Nanobody substitutions against a PadR family transcriptional regulator

The target is a PadR family transcriptional regulator with the sequence: MSVRSQLLKGVLDGCVLSIIEKETVYGYELSKKLQEAGLDDVSEGTIYPVLLRLQKNGYIRGDMRPSESGPNRKYYSLTDEGRAALNELAVEWERIAEPVTSLMKRGNKND

The starting binder is a nanobody, numbered sequentially rather than by an antibody scheme: EVQLVESGGGVVQPGRSLRLSCAASGFTFSDYDMHWVRQAPGKGLEWIGNIDVVGTAYYNPSLKSLVTISRDDSTNTLYLQMNSLRAEDTAIYYCARALFDGLVSGSRDSGGSWGKGTLVTVSS

Predicted starting complex, target first:
Amino acid sequence: MSVRSQLLKGVLDGCVLSIIEKETVYGYELSKKLQEAGLDDVSEGTIYPVLLRLQKNGYIRGDMRPSESGPNRKYYSLTDEGRAALNELAVEWERIAEPVTSLMKRGNKND
Amino acid sequence: EVQLVESGGGVVQPGRSLRLSCAASGFTFSDYDMHWVRQAPGKGLEWIGNIDVVGTAYYNPSLKSLVTISRDDSTNTLYLQMNSLRAEDTAIYYCARALFDGLVSGSRDSGGSWGKGTLVTVSS
């Protein structure tokens, strides 16, 4: 288990909910958007358990979109409960982010 | 090993109903979206619908008045209820386990897990 994975364990649900809030996506698009945000070590094996947990908790719903010429894909969107969960997580993150960053500051700080 | 075994096919008269079953083993059934697909003689694969991990079903619009998909996670069984059967419903019916994105492509070779199928013949 990487150090990054251990750090992400507490916040990955919020990252996924944040992406889904901005636009309806399917699983591959979600992987690409996490990578674009700088979380490029988040594999399918990590994302799928997150999506499964969020669905079973009622925070996201899937919508199967049929296609005449390509594969049918499951797109995800937030429920009202998911929006509330995201808001709570975002508030708590804002409360801890500055203190955590300050405590972890290394000795080569720019003054 | 993933195994999917369909049953319940056979010869039925037009206008009758039929319930197909798909027994699943070798994986955690409740964690996967499940699909029904059929292939009529001389035709390509036709997606019937799916049911997701929370029990919400989605249907091919052309078939939605004919079919109902359900799942019983306690017995690892997927069901397809078909009503008011017509001759054009004659086909081999397959169940399939979805890939990561919850999709089933138009080909059995596209990376999903598929059953061997069960034949339904609607004939007077």

All structures and binding effects described here are computed predictions, not measurements.

The first round makes Tyr58Phe in the binder's CDR2, and predicted affinity rises. The tyrosine lies against target Asp63 and Met64 and hydrogen bonds to the backbone of target Gly62. Phenylalanine gives up that bond but keeps the packing, which suggests that the hydroxyl does not repay the cost of taking it out of water. This variant becomes the working design.

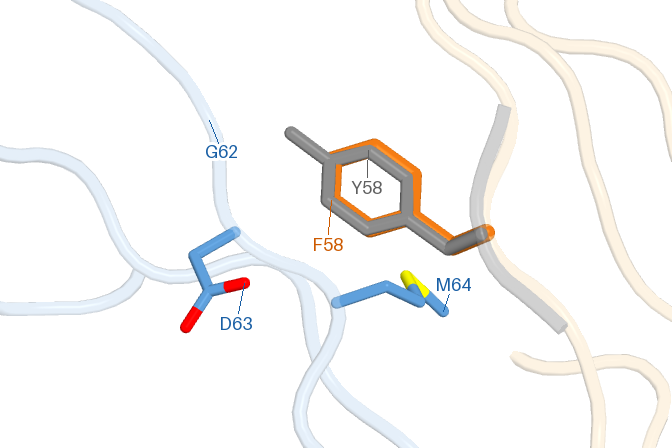
Tyr58Phe, with the old side chain in gray, the new one in orange, and target Gly62, Asp63 and Met64 in blue. Only one of the repeated predictions is pictured each time, with dashes for its possible hydrogen bonds; the text goes by what most predictions agree on, which may be fewer bonds.

Asn50Asp, also in CDR2, comes next, and predicted affinity falls. Both side chains touch target Met64, and binder Asp101 even gains a backbone hydrogen bond with target Lys74, so lost contacts do not explain the result. A negative charge may be poorly accommodated beside the nonpolar methionine. Asn50 stays.

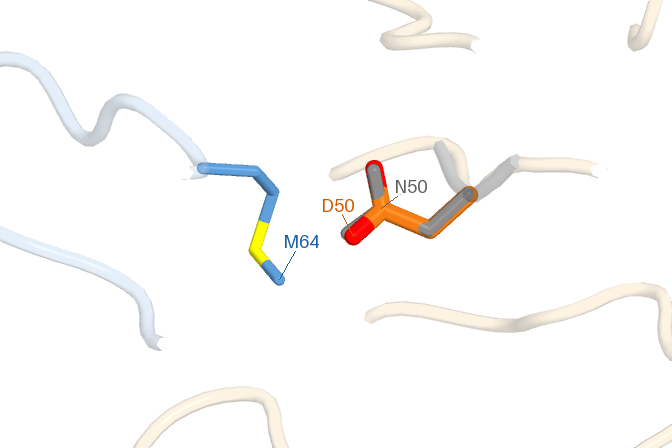
Asn50Asp beside target Met64.

With Asp52Pro in CDR2, predicted affinity falls steeply. The aspartate only grazes target Lys74, yet the proline variant cannot be placed reliably on the target. Proline restricts the backbone and lacks an amide hydrogen, so it may distort the loop that presents the neighboring residues. The working design is unchanged.

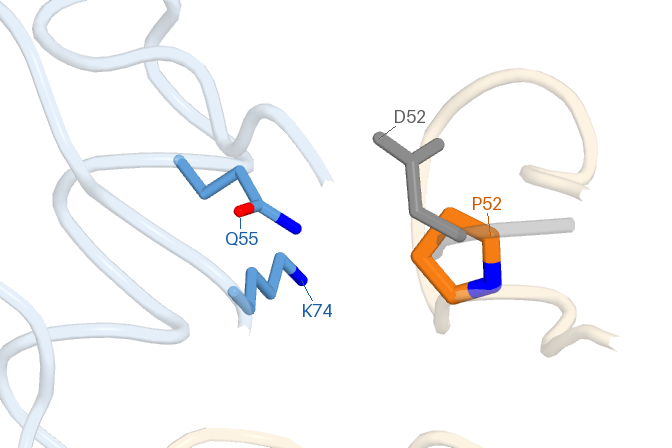
Asp52Pro with target Gln55 and Lys74.

The fourth round pairs Phe58Tyr with Leu103Val in CDR3, and predicted affinity falls. Tyrosine recovers its hydrogen bond to target Gly62. Leucine reaches both Pro71 and Asn72 in a target loop, whereas the shorter valine reaches only Pro71. Reversing the first substitution could account for the decline, so the effect of valine is unresolved. Neither is kept.

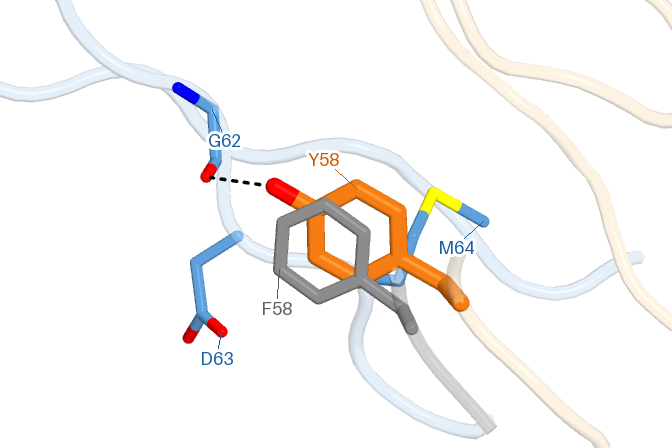
Phe58Tyr with target Gly62, Asp63 and Met64.

Gly106Tyr in CDR3 leaves predicted affinity about level. Neither residue makes a lasting contact with the target, so the position seems to have room for a large ring without drawing any benefit from it. The working design retains glycine.

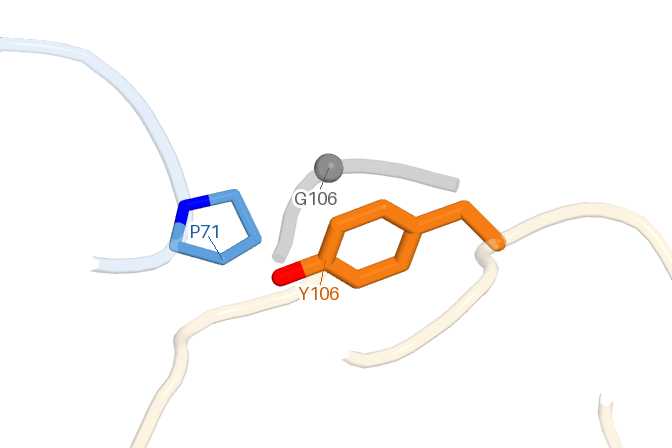
Gly106Tyr with target Pro71, the old binder superimposed on the new pose.

When Asp31Phe in CDR1 is combined with Phe58Trp, predicted affinity falls. Binder Phe31 still touches target Leu52 and gains a backbone hydrogen bond to target Tyr48, but the salt bridge to target Lys56 disappears. Tryptophan covers the same target residues as phenylalanine, Asp63 and Met64. The lost charge pair is a plausible cause, although the two effects are not separated, and both substitutions are dropped.

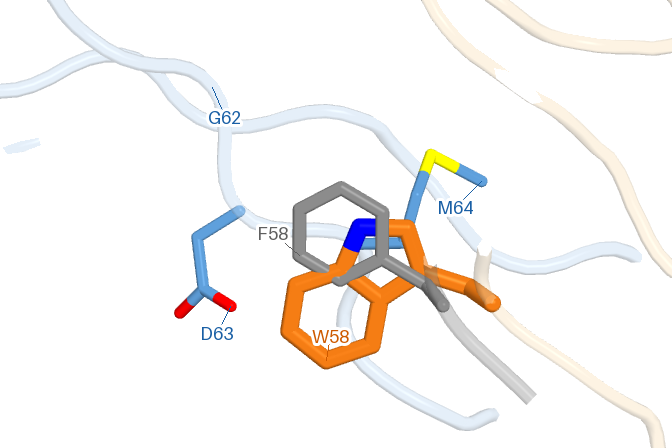
Phe58Trp with target Gly62, Asp63 and Met64.

The seventh round brings Val53Gln in CDR2 and Phe100His in CDR3, and predicted affinity falls sharply. In the working design, valine rests on target Leu52, Gln55 and Lys56, and phenylalanine on target Glu44 and Tyr48, all in helices. The variant has no dependable bound structure. Both replacements are more polar, and either could spoil this packing, so the pair is set aside without a single cause identified.

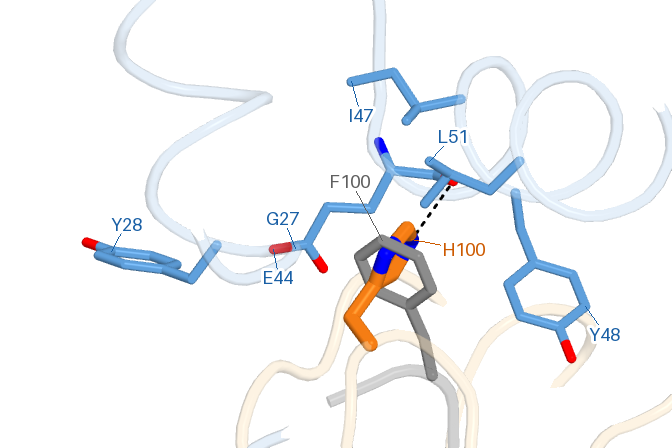
Phe100His with target Gly27, Tyr28, Glu44, Ile47, Tyr48 and Leu51.

Ser30Asp in CDR1 is then tried with Phe58Tyr, and predicted affinity falls. Binder Asp30 preserves the backbone hydrogen bond to target Lys56 and adds a salt bridge to it, while the tyrosine again bonds to target Gly62. The extra charge pair apparently fails to offset the return of tyrosine, perhaps because salt bridges compete with water. Ser30 and Phe58 remain in the binder.

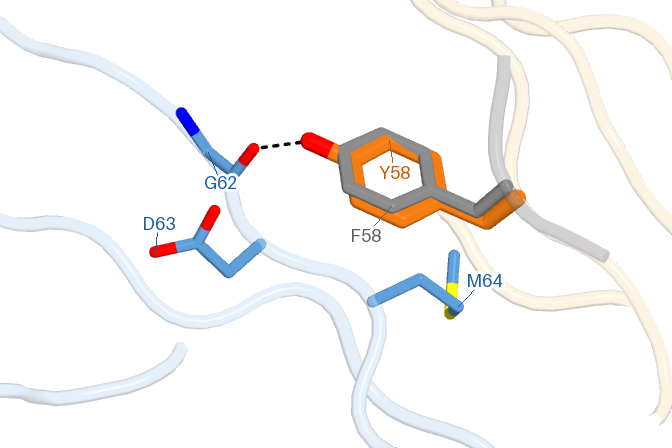
Phe58Tyr beside target Gly62, Asp63 and Met64.

Combining Phe58Tyr with Asp101Met in CDR3 produces a large fall in predicted affinity. No trustworthy complex emerges. The aspartate only brushes target Arg73 in the working design's model, though it forms a salt bridge there in the starting complex. Because the other Tyr58 variants suffer less, removing this negative charge probably contributes. Neither substitution is adopted.

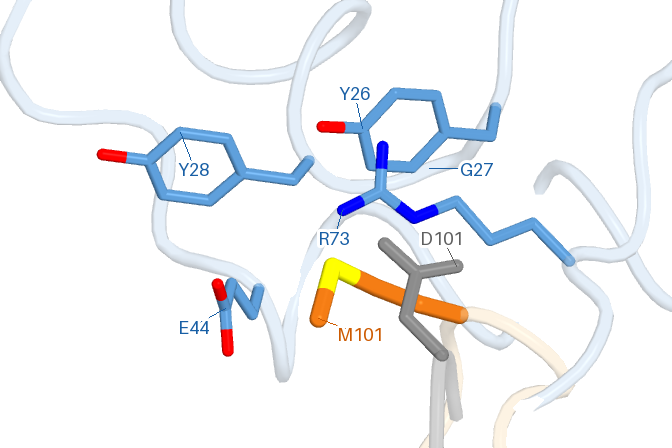
Asp101Met with target Tyr26, Gly27, Tyr28, Glu44 and Arg73.

The tenth round makes Phe100Tyr and Leu103Ser, both in CDR3, and predicted affinity rises. Each new side chain touches less of the target: tyrosine keeps Tyr48 but loses Glu44, and serine keeps Pro71 but loses Asn72. Binder Asp101, however, gains a hydrogen bond between its backbone and that of target Lys74. The loop may settle more comfortably, though the same bond does not rescue Asn50Asp. Both substitutions enter the working design.

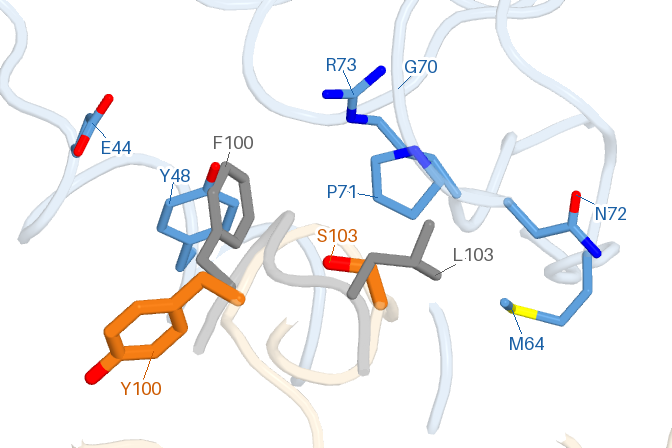
Leu103Ser and Phe100Tyr with target Glu44, Tyr48, Met64, Pro71, Asn72 and Arg73.

Tyr100Phe and Gly106Tyr follow together, and predicted affinity rises. The restored phenylalanine nestles among target Gly27, Glu44, Ile47 and Tyr48, where tyrosine touches only Tyr48. That target residue also gains a backbone hydrogen bond from binder Asp31 and contact with binder Tyr32. Since binder Tyr106 has no stable contact and makes little difference alone, a better fit of the ring without its hydroxyl is the likelier explanation. Both are carried forward.

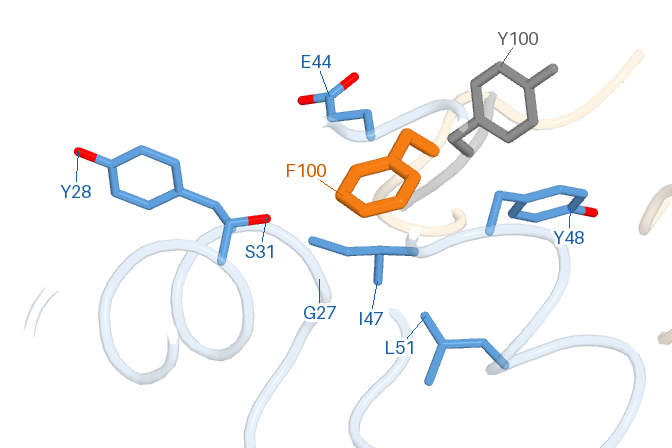
Tyr100Phe with target Gly27, Tyr28, Ser31, Glu44, Ile47, Tyr48 and Leu51.

With Asp31Tyr alone, predicted affinity falls a long way. The backbone hydrogen bond to target Tyr48 and the packing against target Leu52 survive, but the salt bridge to target Lys56 does not. This single substitution is the clearest sign that the position needs its negative charge, and the aspartate is retained.

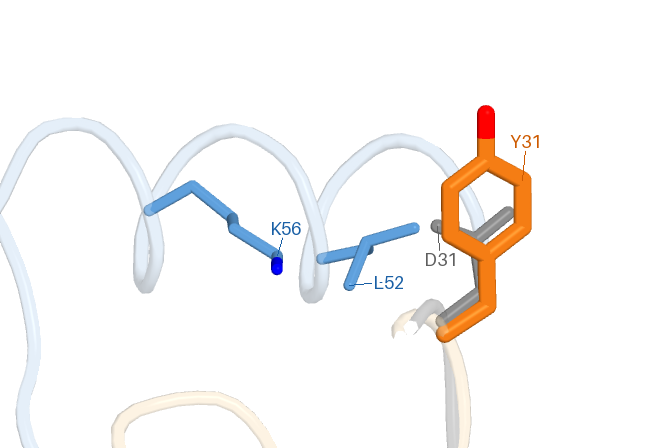
Asp31Tyr with target Leu52 and Lys56.

The thirteenth round introduces Val53Asn and Asp101Gln, and predicted affinity falls steeply. Beforehand, the valine sits against target Leu52 and Gln55, while the aspartate touches target Tyr26, pairs with target Arg73 and bonds through its backbone to target Lys74. Afterward, the binder's placement is too uncertain to read contacts. Neutral amides supply neither a nonpolar surface nor a charge, and either loss may matter. The working design stands.

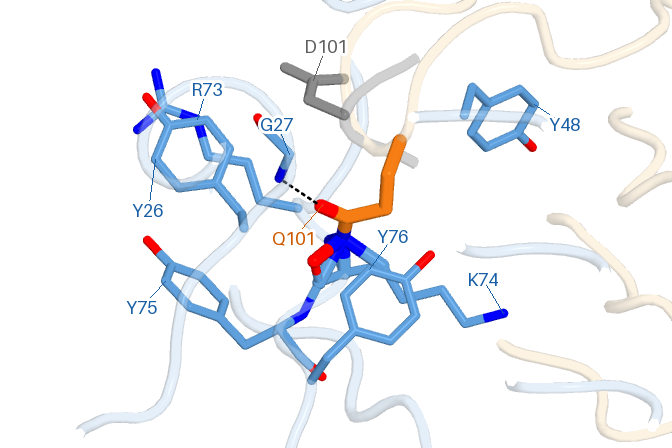
Asp101Gln with target Tyr26, Gly27, Tyr48, Arg73 and Lys74.

For Tyr32Arg in CDR1 together with Asn50Thr, predicted affinity falls. Threonine maintains contact with target Met64, but arginine scarcely reaches target Tyr48, against which the tyrosine lies. Binder Phe100 also loses target Gly27, Glu44 and Ile47. New contacts from binder Trp47 to target Asn72 and from binder Phe58 to target Gly62 seem not to make up for the looser aromatic packing. Both substitutions are discarded.

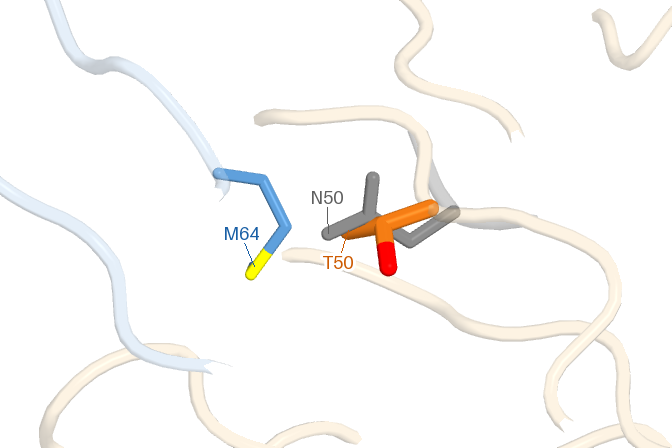
Asn50Thr beside target Met64.

Asp31Tyr is next paired with Val53Tyr, and predicted affinity falls heavily. The original residues both lean on target Leu52, and the variant yields no credible bound arrangement. Asp31Tyr is already very costly alone, so any crowding from the second ring cannot be judged. Neither is taken up.

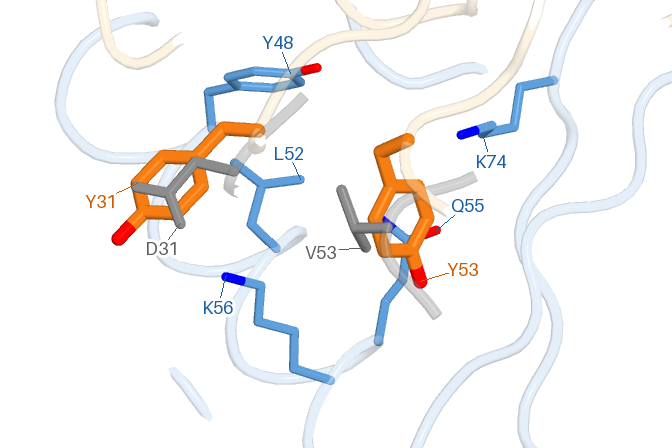
Val53Tyr and Asp31Tyr with target Tyr48, Leu52, Gln55, Lys56 and Lys74.

In the sixteenth round, Asp31Phe and Asp101Gln bring a large fall in predicted affinity. The salt bridges to target Lys56 and Arg73 both vanish, as does the backbone bond to target Lys74, leaving the glutamine against only target Gly27. Binder Tyr32 and Phe100 lose packing too, suggesting that the aspartates help seat their aromatic neighbors. Both aspartates stay.

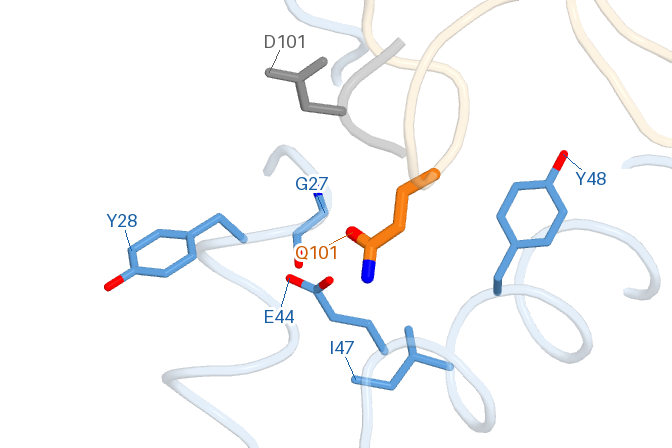
Asp101Gln with target Gly27, Tyr28, Glu44, Ile47 and Tyr48, the old binder superimposed on the new pose.

When Asn50Met accompanies Gly102Val in CDR3, predicted affinity falls sharply. The methionine still meets target Met64, and valine touches target Pro71, whereas glycine only skims target Met64 and Lys74. Despite some gains elsewhere, binder Asp31 loses its hold on target Tyr48 and Leu52, and binder Asp101 its packing against target Arg73. Added bulk or lost glycine flexibility may shift the loops, and the pair is not kept.

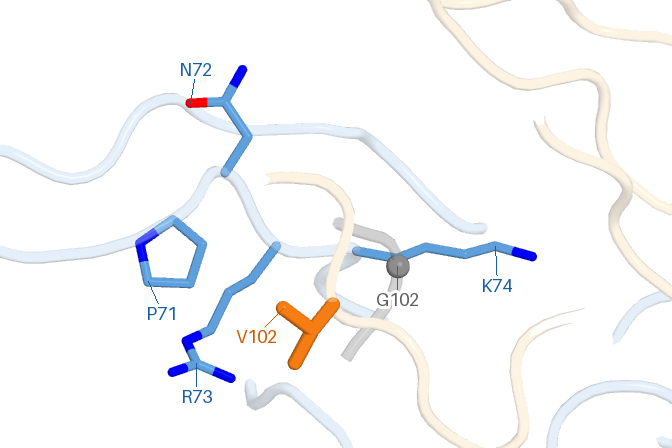
Gly102Val with target Pro71, Asn72, Arg73 and Lys74.

Asn50Phe and Phe100Glu make up the eighteenth round, and predicted affinity falls greatly. The new phenylalanine reaches target Lys74 as well as Met64, but the glutamate retains only target Tyr48, and binder Tyr32 and Asp101 lose packing. A carboxylate near target Glu44 is probably a poor replacement for a nonpolar ring, although bulk at binder position 50 may share the blame. The working design is unchanged.

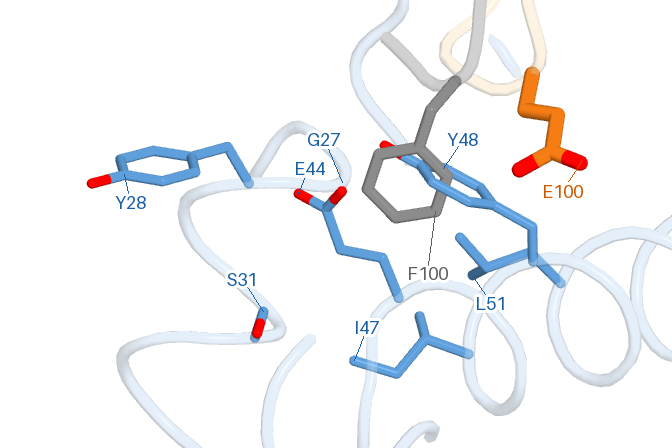
Phe100Glu with target Gly27, Tyr28, Ser31, Glu44, Ile47, Tyr48 and Leu51.

The best design overall comes from the eleventh round and carries Tyr58Phe, Leu103Ser and Gly106Tyr, with predicted affinity far above that of the start. It differs from the fifth round's variant only by Leu103Ser, which points to a benefit from the serine. Its sequence is: EVQLVESGGGVVQPGRSLRLSCAASGFTFSDYDMHWVRQAPGKGLEWIGNIDVVGTAFYNPSLKSLVTISRDDSTNTLYLQMNSLRAEDTAIYYCARALFDGSVSYSRDSGGSWGKGTLVTVSS

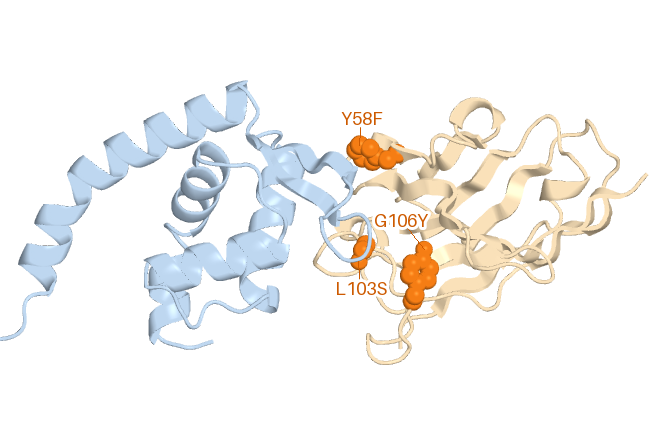
The whole final complex, with the target in pale blue, the binder in pale orange and the side chains that differ from the start as orange spheres.

Against this target, the predictions favor a binder with aspartates at positions 31, 33 and 101, facing target Lys56, Lys74 and Arg73 respectively, although position 33 is never varied. They prefer phenylalanine to tyrosine at binder position 58, against target Asp63 and Met64, and probably at position 100, which joins binder Tyr32 around target Tyr48. They also favor a small serine at binder position 103 beside target Pro71, a neutral asparagine at 50 and, on the evidence of paired substitutions only, a compact valine at 53. Binder position 106 appears tolerant. The changes to avoid are removing the paired negative charges, adding charge at binder positions 50 or 100, and placing proline at 52 or, less certainly, bulk at 102. An added hydrogen bond or salt bridge does not by itself ensure higher predicted affinity.